User: A tryptophan sits on one strand of this site, among leucines, a tyrosine, several glycines and scattered charges. The target is a CHC2 zinc finger domain-containing protein from an uncultured Draconibacterium, and the binder is a nanobody.

Target: MNISEAKQIPIESYLSRIGINPDRRDNQKHWLWYCSPIRGEKTPSFKVDQRLNLWYDHGAGTGGSILDLVIAMNDTDITGAVKILSGENISRR

Starting nanobody: QVQLVETGGGLVQPGGSLRLSCTASGFTGDIFYMTWYRQAPGKQRELVAVIFPNGRSINYTDSVRGRFTISRDNTKNMVYLQMNSLKPEDTAVYYCNVDSDDSWGQGTQVTVSS

Modelled complex:
């Protein structure tokens, strides 16, 4: 899997795969709201735009693509993020 | 209802520069991200760049990476696209958008020709 293919993986699909589900949806705007998967919080301030496949964490003041999210959540680099998205186990080889 | 007004397009030679501007009005609540798209004749509208409220940006089209810079002025609800080292393939109508809204402006024409 290359970077371009990895970027097309929906953020919701990745988060669902690891047991993280949205707190609410705006079906008209195709937005999802989560409690942040990159920091502890109880009030949802993490937004996913499904049309652009982008996220923004209002509490952390940062956002990005699926790759940026996987990097932040797993403390890894771009190569590791692509492997995680492809289902490979990068840290245990 | 969101209203978007794009300006700053024009005719420019290859290697030249342009700065596009967009004013957003009519929205309710905060604008999260602002975007630039472009549409060449006979092509689908494509995402060029996104900018988040904190000023972080993402360039989506590989051919513009390093040449185009998106920026925003949150106090005026404006978004800009600085276009350097322009190429004929950058010829398109450029549109801004906010928060993936379904409303679109008329766009601004950019023509890169020798």
């Amino acid at each position: 899997m290359n970077i371009s293919e990895a970027k097309q993986i929906p953020i919701e699909s990745y988060l669902s795969r690891i047991g993280i589900n949205p707190d609410r949806r705006d079906n008209q705007k195709h937005w999802l709201w989560y409690c942040s998967p990159i920091r502890g919080e109880k009030t949802p301030s993490f937004k996913v735009d499904q049309r652009l496949n982008l996220w923004y964490d209002h509490g952390a003041g940062t956002g990005g693509s699926i790759l940026d999210l996987v990097i932040a959540m797993n403390d890894t680099d771009i190569t590791g993020a692509v492997k995680i998205l492809s289902g490979e186990n990068i840290s245990r080889r | 209802q969101v209203q978007l007004v794009e300006t700053g397009g024009g005719l420019v030679q290859p290697g030249g520069s342009l700065r596009l501007s967009c004013t957003a009005s009519g929205f309710t609540g905060d604008i999260f991200y602002m975007t630039w798209y472009r549409q060449a004749p006979g092509k689908q509208r494509e995402l060029v760049a996104v900018i988040f409220p904190n000023g972080r940006s993402i360039n989506y089209t590989d051919s513009v990476r390093g040449r185009f810079t998106i920026s925003r002025d949150n106090t005026k609800n404006m978004v800009y696209l600085q276009m350097n080292s322009l190429k004929p393939e950058d010829t398109a109508v450029y549109y801004c958008n906010v928060d993936s809204d379904d409303s679109w402006g008329q766009g601004t024409q950019v023509t890169v020709s020798s």

How do they meet?

Advisor: All structures and outcomes here are computed, so real binding may differ. Numbering is sequential along each chain, not by an antibody scheme. The nanobody's CDR1 lies by the target's Lys47 and Asp49, CDR2 covers Leu54, Tyr56 and the glycines, and CDR3 reaches Lys29 and Arg51.

User: Mutations are always in the nanobody, and each trial builds on the running best. What about valine in place of Thr35, glutamine in place of Phe52 and isoleucine in place of Asn54?

Advisor: That variant is predicted to bind far worse, and has no reliable pose. Phe52 rests on the target's Leu54, Tyr56, Gly63 and Gly64, Asn54 hydrogen-bonds to its Gly61 backbone, and Thr35 only grazes its Leu52. Losing an aromatic ring and a polar anchor together may be too much.

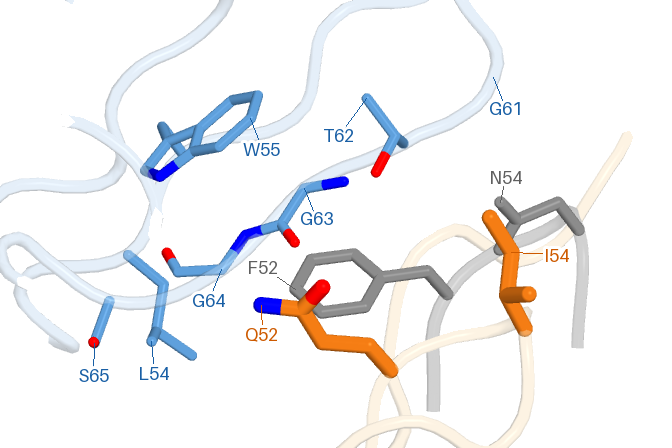
Gln52 and Ile54 near the target's Leu54 and Gly61 to Ser65, with old side chains gray, new ones orange and the target blue. Throughout, dashed lines are the polar contacts of just the one model drawn; only those that persist from model to model count as bonds in the text.

User: And lysine in place of Tyr33?

Advisor: It is a poorer predicted binder. Tyr33, in CDR1, hydrogen-bonds to the target's Asp49 and packs against it and Leu52. Lysine might pair with Asp49, but no convincing placement emerges, perhaps because the target's Lys47 repels it.

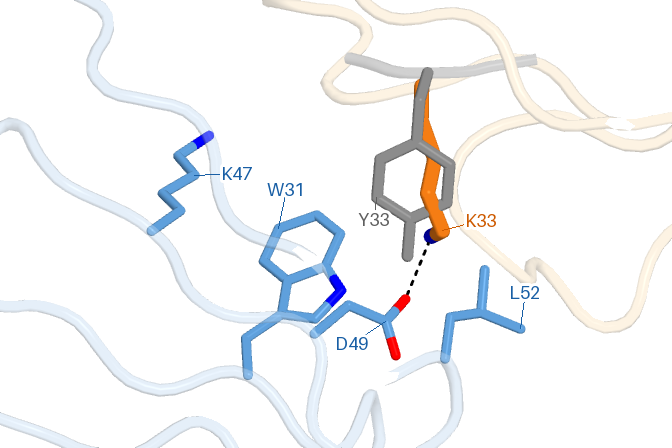
Lysine in place of Tyr33, by the target's Trp31, Lys47, Asp49 and Leu52.

User: Arginine in place of Tyr33?

Advisor: This is predicted to be very damaging. The pose is again uncertain, but both results suggest that a long, positive side chain cannot stand in for the ring's packing.

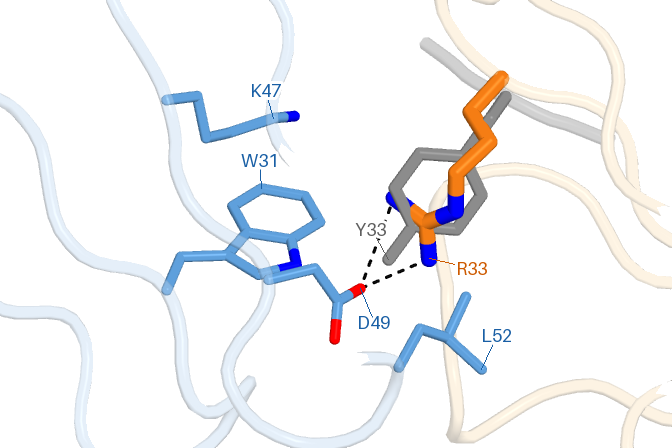
Arginine in place of Tyr33, by the target's Trp31, Lys47, Asp49 and Leu52.

User: Tyrosine in place of Phe52, histidine in place of Ile58 and asparagine in place of Ser100?

Advisor: The combination is predicted to bind worse, without a dependable pose. It adds polarity to two greasy CDR2 contacts, including Ile58's with the target's Gly64. It also removes the CDR3 hydroxyl that bonds to the target's Asp49.

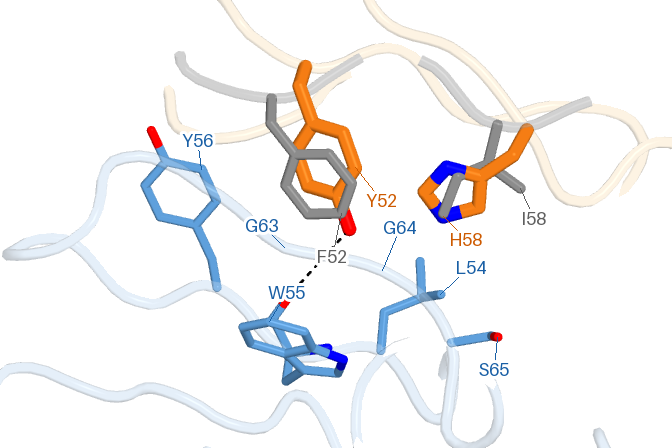
Tyr52 and His58 of the nanobody near the target's Leu54, Tyr56 and Gly64.

User: Leucine in place of Ile58, glycine in place of Asp99 and methionine in place of Ser100?

Advisor: These give a poorer predicted binder whose position is unresolved. Asp99 only skims the target's Trp31 and Asp49, but glycine could loosen CDR3. Methionine cannot copy serine's hydrogen bond, and leucine reshapes the contact at the target's Gly64. The effects cannot be separated.

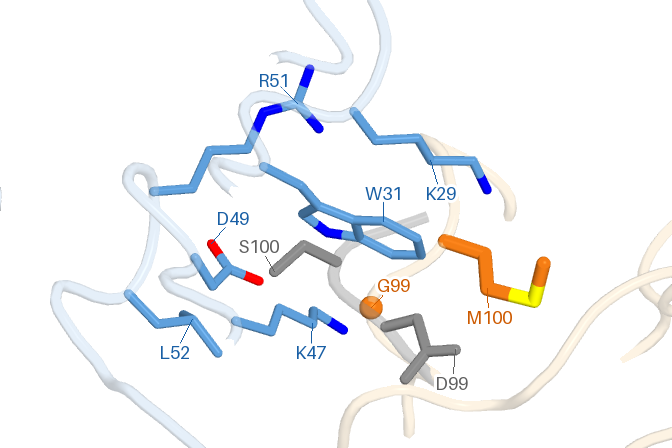
Met100 and Gly99, laid onto the earlier design's pose, near the target's Trp31, Asp49 and Arg51.

User: What does asparagine in place of Ser100 do alone?

Advisor: It is predicted to be tolerated, with about no change. The hydrogen bond to the target's Asp49 goes, while the backbone bond to its Arg51 stays, so serine's hydroxyl seems dispensable. The starting design remains the running best.

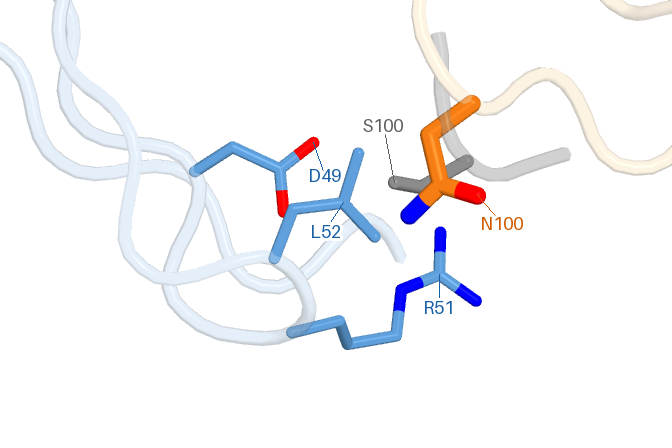
Asparagine in place of Ser100, beside the target's Asp49, Arg51 and Leu52.

User: Tyrosine in place of Phe52, serine in place of Pro53 and glutamine in place of Asp101?

Advisor: Predicted binding is far worse, and no pose is trustworthy. Besides altering Phe52, this removes a rigid proline lying on the target's Tyr56 and the charge that pairs with its Lys29. Any of these could contribute.

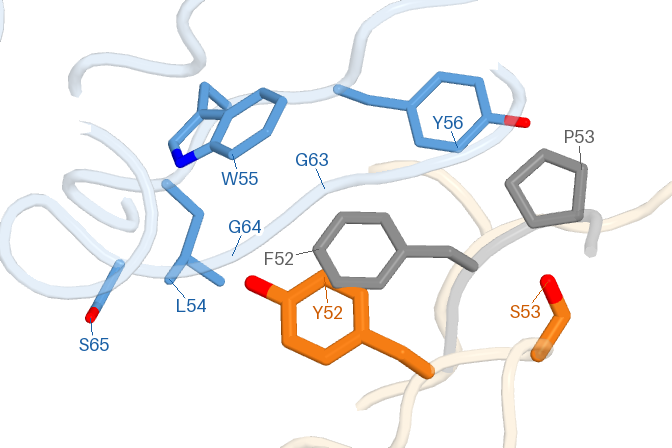
Tyr52 and Ser53 near the target's Leu54, Tyr56, Gly63 and Gly64.

User: Isoleucine in place of Thr35, leucine in place of Arg56 and glutamate in place of Asp101?

Advisor: The set is predicted to be damaging. Glutamate keeps its charge and Thr35 makes little contact, whereas leucine cannot form Arg56's salt bridge to the target's Asp68. That loss is a plausible cause, though there is no firm pose to check.

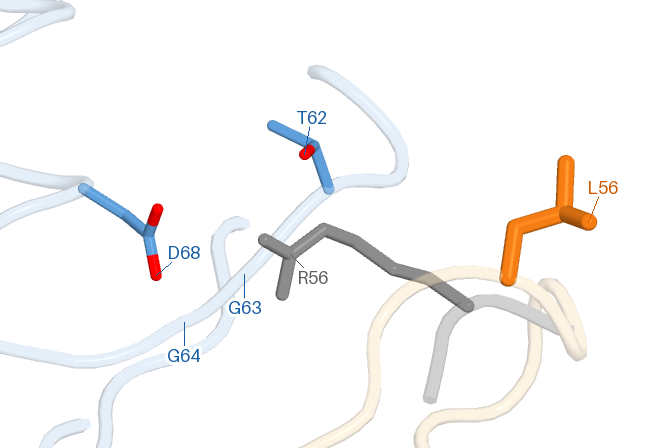
Leucine in place of Arg56, near the target's Thr62, Gly63, Gly64 and Asp68.

User: And tyrosine in place of Phe52 by itself?

Advisor: It is predicted to bind worse. One added hydroxyl leaves the pose in doubt. Glycines let a flat ring lie close to the target's backbone, so there may be neither room nor a partner for that group. This could also contribute to both earlier combinations containing it.

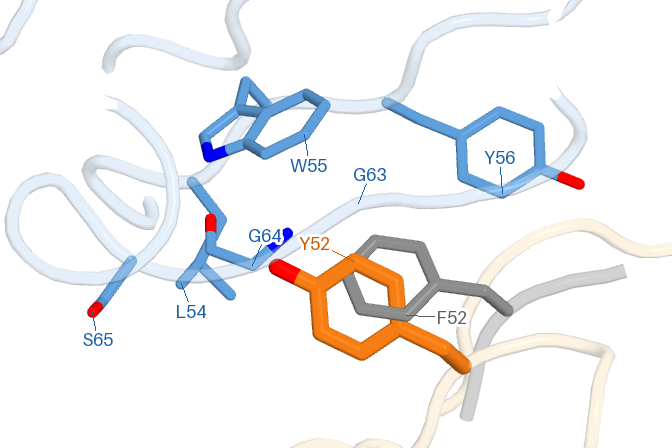
Tyrosine in place of Phe52, by the target's Leu54, Tyr56, Gly63 and Gly64.

User: Lysine in place of Thr35, arginine in place of Ile58 and threonine in place of Asp102?

Advisor: This is a much poorer predicted binder, with no settled pose. Two positive charges arrive near the target's uncharged Leu52 and Gly64, and Asp102's salt bridge to its Arg51 becomes impossible. The shares of blame are unknown.

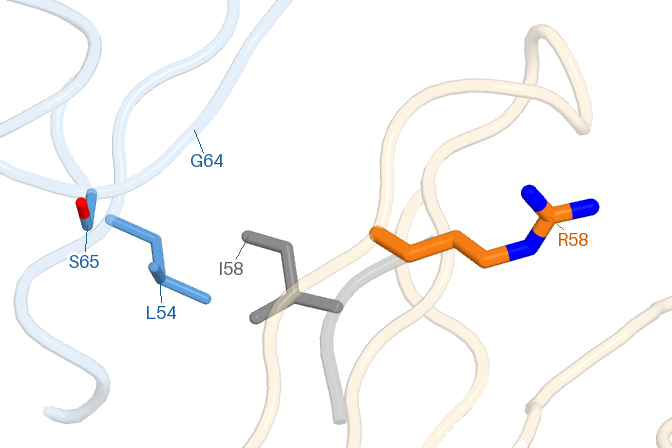
Arginine in place of Ile58, near the target's Leu54, Gly64 and Ser65.

User: Serine in place of Phe32?

Advisor: It is predicted to bind far better, and becomes the running best. Phe32 lies against the target's Lys47 and His58, whereas serine touches its Tyr56. The neighbouring Tyr33 gains packing on the target's Lys47 and Tyr56, although Ser100 loses its backbone bond to Arg51. The bulky ring may have kept CDR1 from settling in.

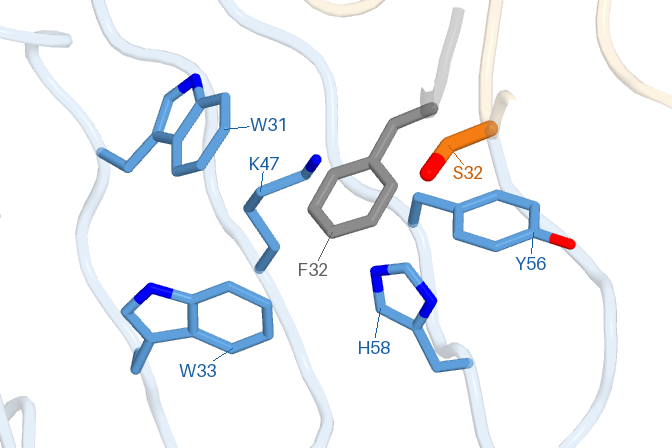
Serine in place of Phe32, among the target's Trp31, Lys47, Tyr56 and His58.

User: From there, arginine in place of Tyr33, glutamate in place of Arg56 and proline in place of Ile58?

Advisor: The result is predicted to be highly damaging, and cannot be placed reliably. Arginine replaces a now well-packed ring, glutamate would repel the target's Asp68, and proline could distort the stretch touching its Gly64 and Ser65.

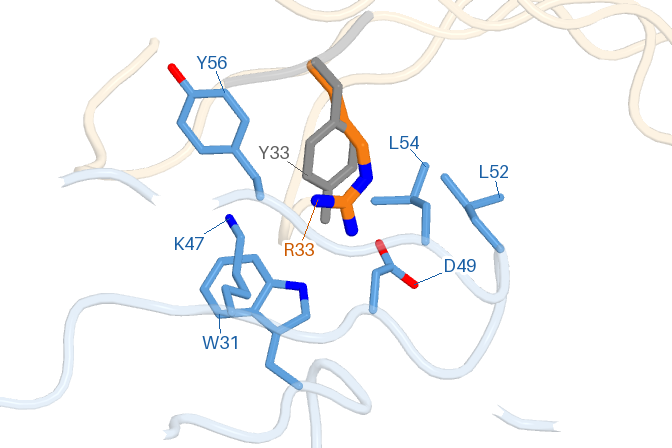
Arginine in place of Tyr33, laid onto the earlier design's pose, near the target's Lys47, Asp49 and Tyr56.

User: Tyrosine in place of Pro53?

Advisor: It makes a poorer predicted binder. Both residues pack on the target's Tyr56. The nanobody's Asn54 even gains hydrogen bonds to the target's Thr62 and Gly61 backbone, and its Arg56 to the Gly63 backbone. The contacts do not explain the decline.

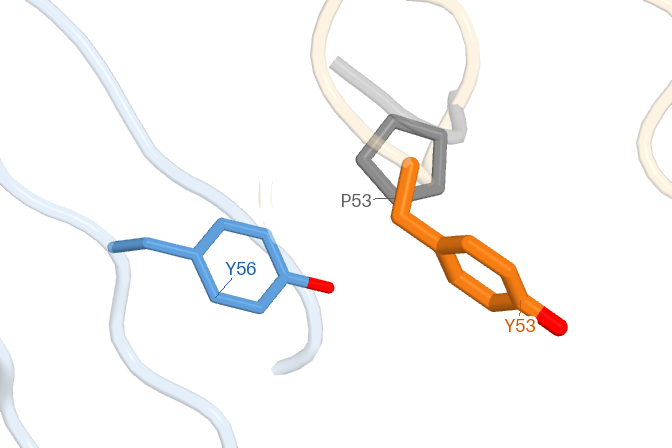
Tyrosine in place of Pro53, against the target's Tyr56.

User: Leucine in place of Phe52, lysine in place of Asp99 and arginine in place of Ser100?

Advisor: Together they are predicted to bind far worse, with no credible pose. Leucine lacks phenylalanine's flat face, and the new positive charges would approach the target's Lys47 and Arg51. Poorer packing and repulsion are both possible.

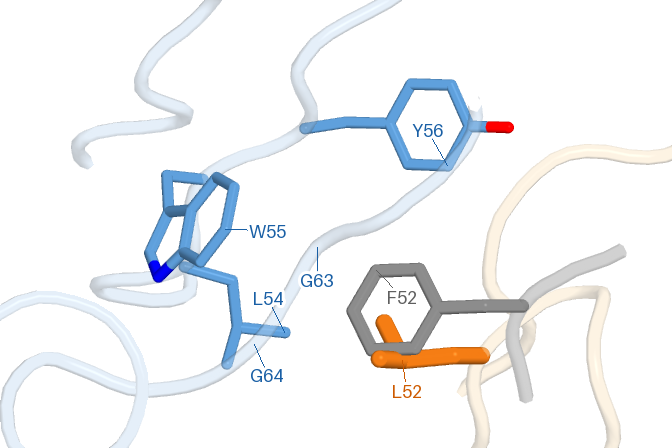
Leucine in place of Phe52, by the target's Leu54, Tyr56, Gly63 and Gly64.

User: Tyrosine in place of Pro53, glutamate in place of Asp99 and serine in place of Asp101?

Advisor: This is a better predicted binder, and all three mutations enter the running best. Asp99 hardly reaches the target's Lys47, but the longer glutamate forms a salt bridge with it. Ser101 gives up the bridge to the target's Lys29, and Tyr53 just brushes its Tyr56.

Elsewhere, Ser100 regains its backbone bond to the target's Arg51 and packs against it, Arg56 bonds to the Gly63 backbone, and Tyr60 loses a bond to the Leu52 backbone. Since Tyr53 alone is unfavorable, the CDR3 changes probably help, but neither is tested separately.

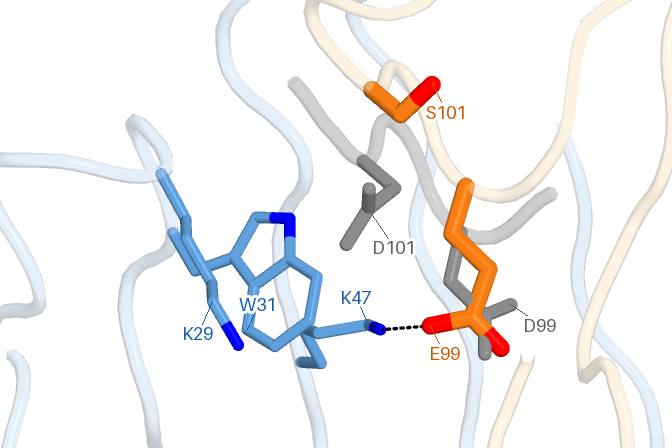
Glu99 and Ser101 near the target's Lys29, Trp31 and Lys47.

User: Isoleucine in place of Tyr33?

Advisor: The mutation is predicted to be advantageous, and is carried forward. Tyrosine bonds to the target's Asp49 and also touches Lys47, Leu52, Leu54 and Tyr56, while isoleucine packs on just Trp31 and Leu54. Ser32 gains hydrogen bonds to the target's Lys47 and His58, and Tyr53 packs on that histidine. The nanobody's Leu47 and Ile58 lose contact with the target's Leu52 and Gly64, respectively. Given the lysine and arginine results, this position seems to need hydrophobic packing more than a partner for Asp49.

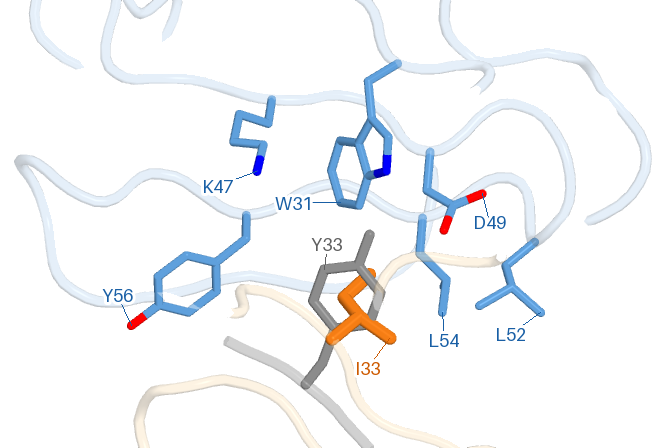
Isoleucine in place of Tyr33, among the target's Trp31, Lys47, Asp49 and Leu54.

User: Which design comes out best overall?

Advisor: The one carrying Ser32, Ile33, Tyr53, Glu99 and Ser101. It is predicted to bind far better than the start, with a confidently modelled interface.

Final nanobody: QVQLVETGGGLVQPGGSLRLSCTASGFTGDISIMTWYRQAPGKQRELVAVIFYNGRSINYTDSVRGRFTISRDNTKNMVYLQMNSLKPEDTAVYYCNVESSDSWGQGTQVTVSS

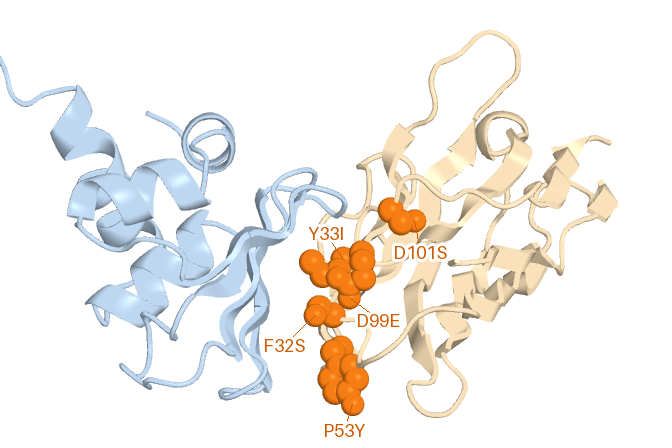
The final complex, with the target pale blue, the nanobody pale orange and side chains differing from the start as orange spheres.

User: So what does this target want from a binder?

Advisor: The predictions favor a hydrophobic centre, with the nanobody's Ile33, Val50, Phe52 and Ile58 around the target's Leu54, and Phe52 also covering its Tyr56, Gly63 and Gly64. They favor a small polar residue at position 32, able to bond with the target's Lys47 and His58.

Around that centre, the best model matches charges: the nanobody's Glu99 with Lys47, Asp102 with Arg51 and Arg56 with Asp68. Glu99 also packs on and hydrogen-bonds to the target's Trp31, and Asn54 holds its Gly61 backbone. These contacts are not tested singly. Position 100 accepts serine or asparagine, at least in the starting design.

The predictions argue against phenylalanine at 32, positive charge at 33 and an added hydroxyl at 52. Tyrosine at 53 appears acceptable only alongside other changes, and positive charges at 99 and 100 are suspect, though tried only in combination.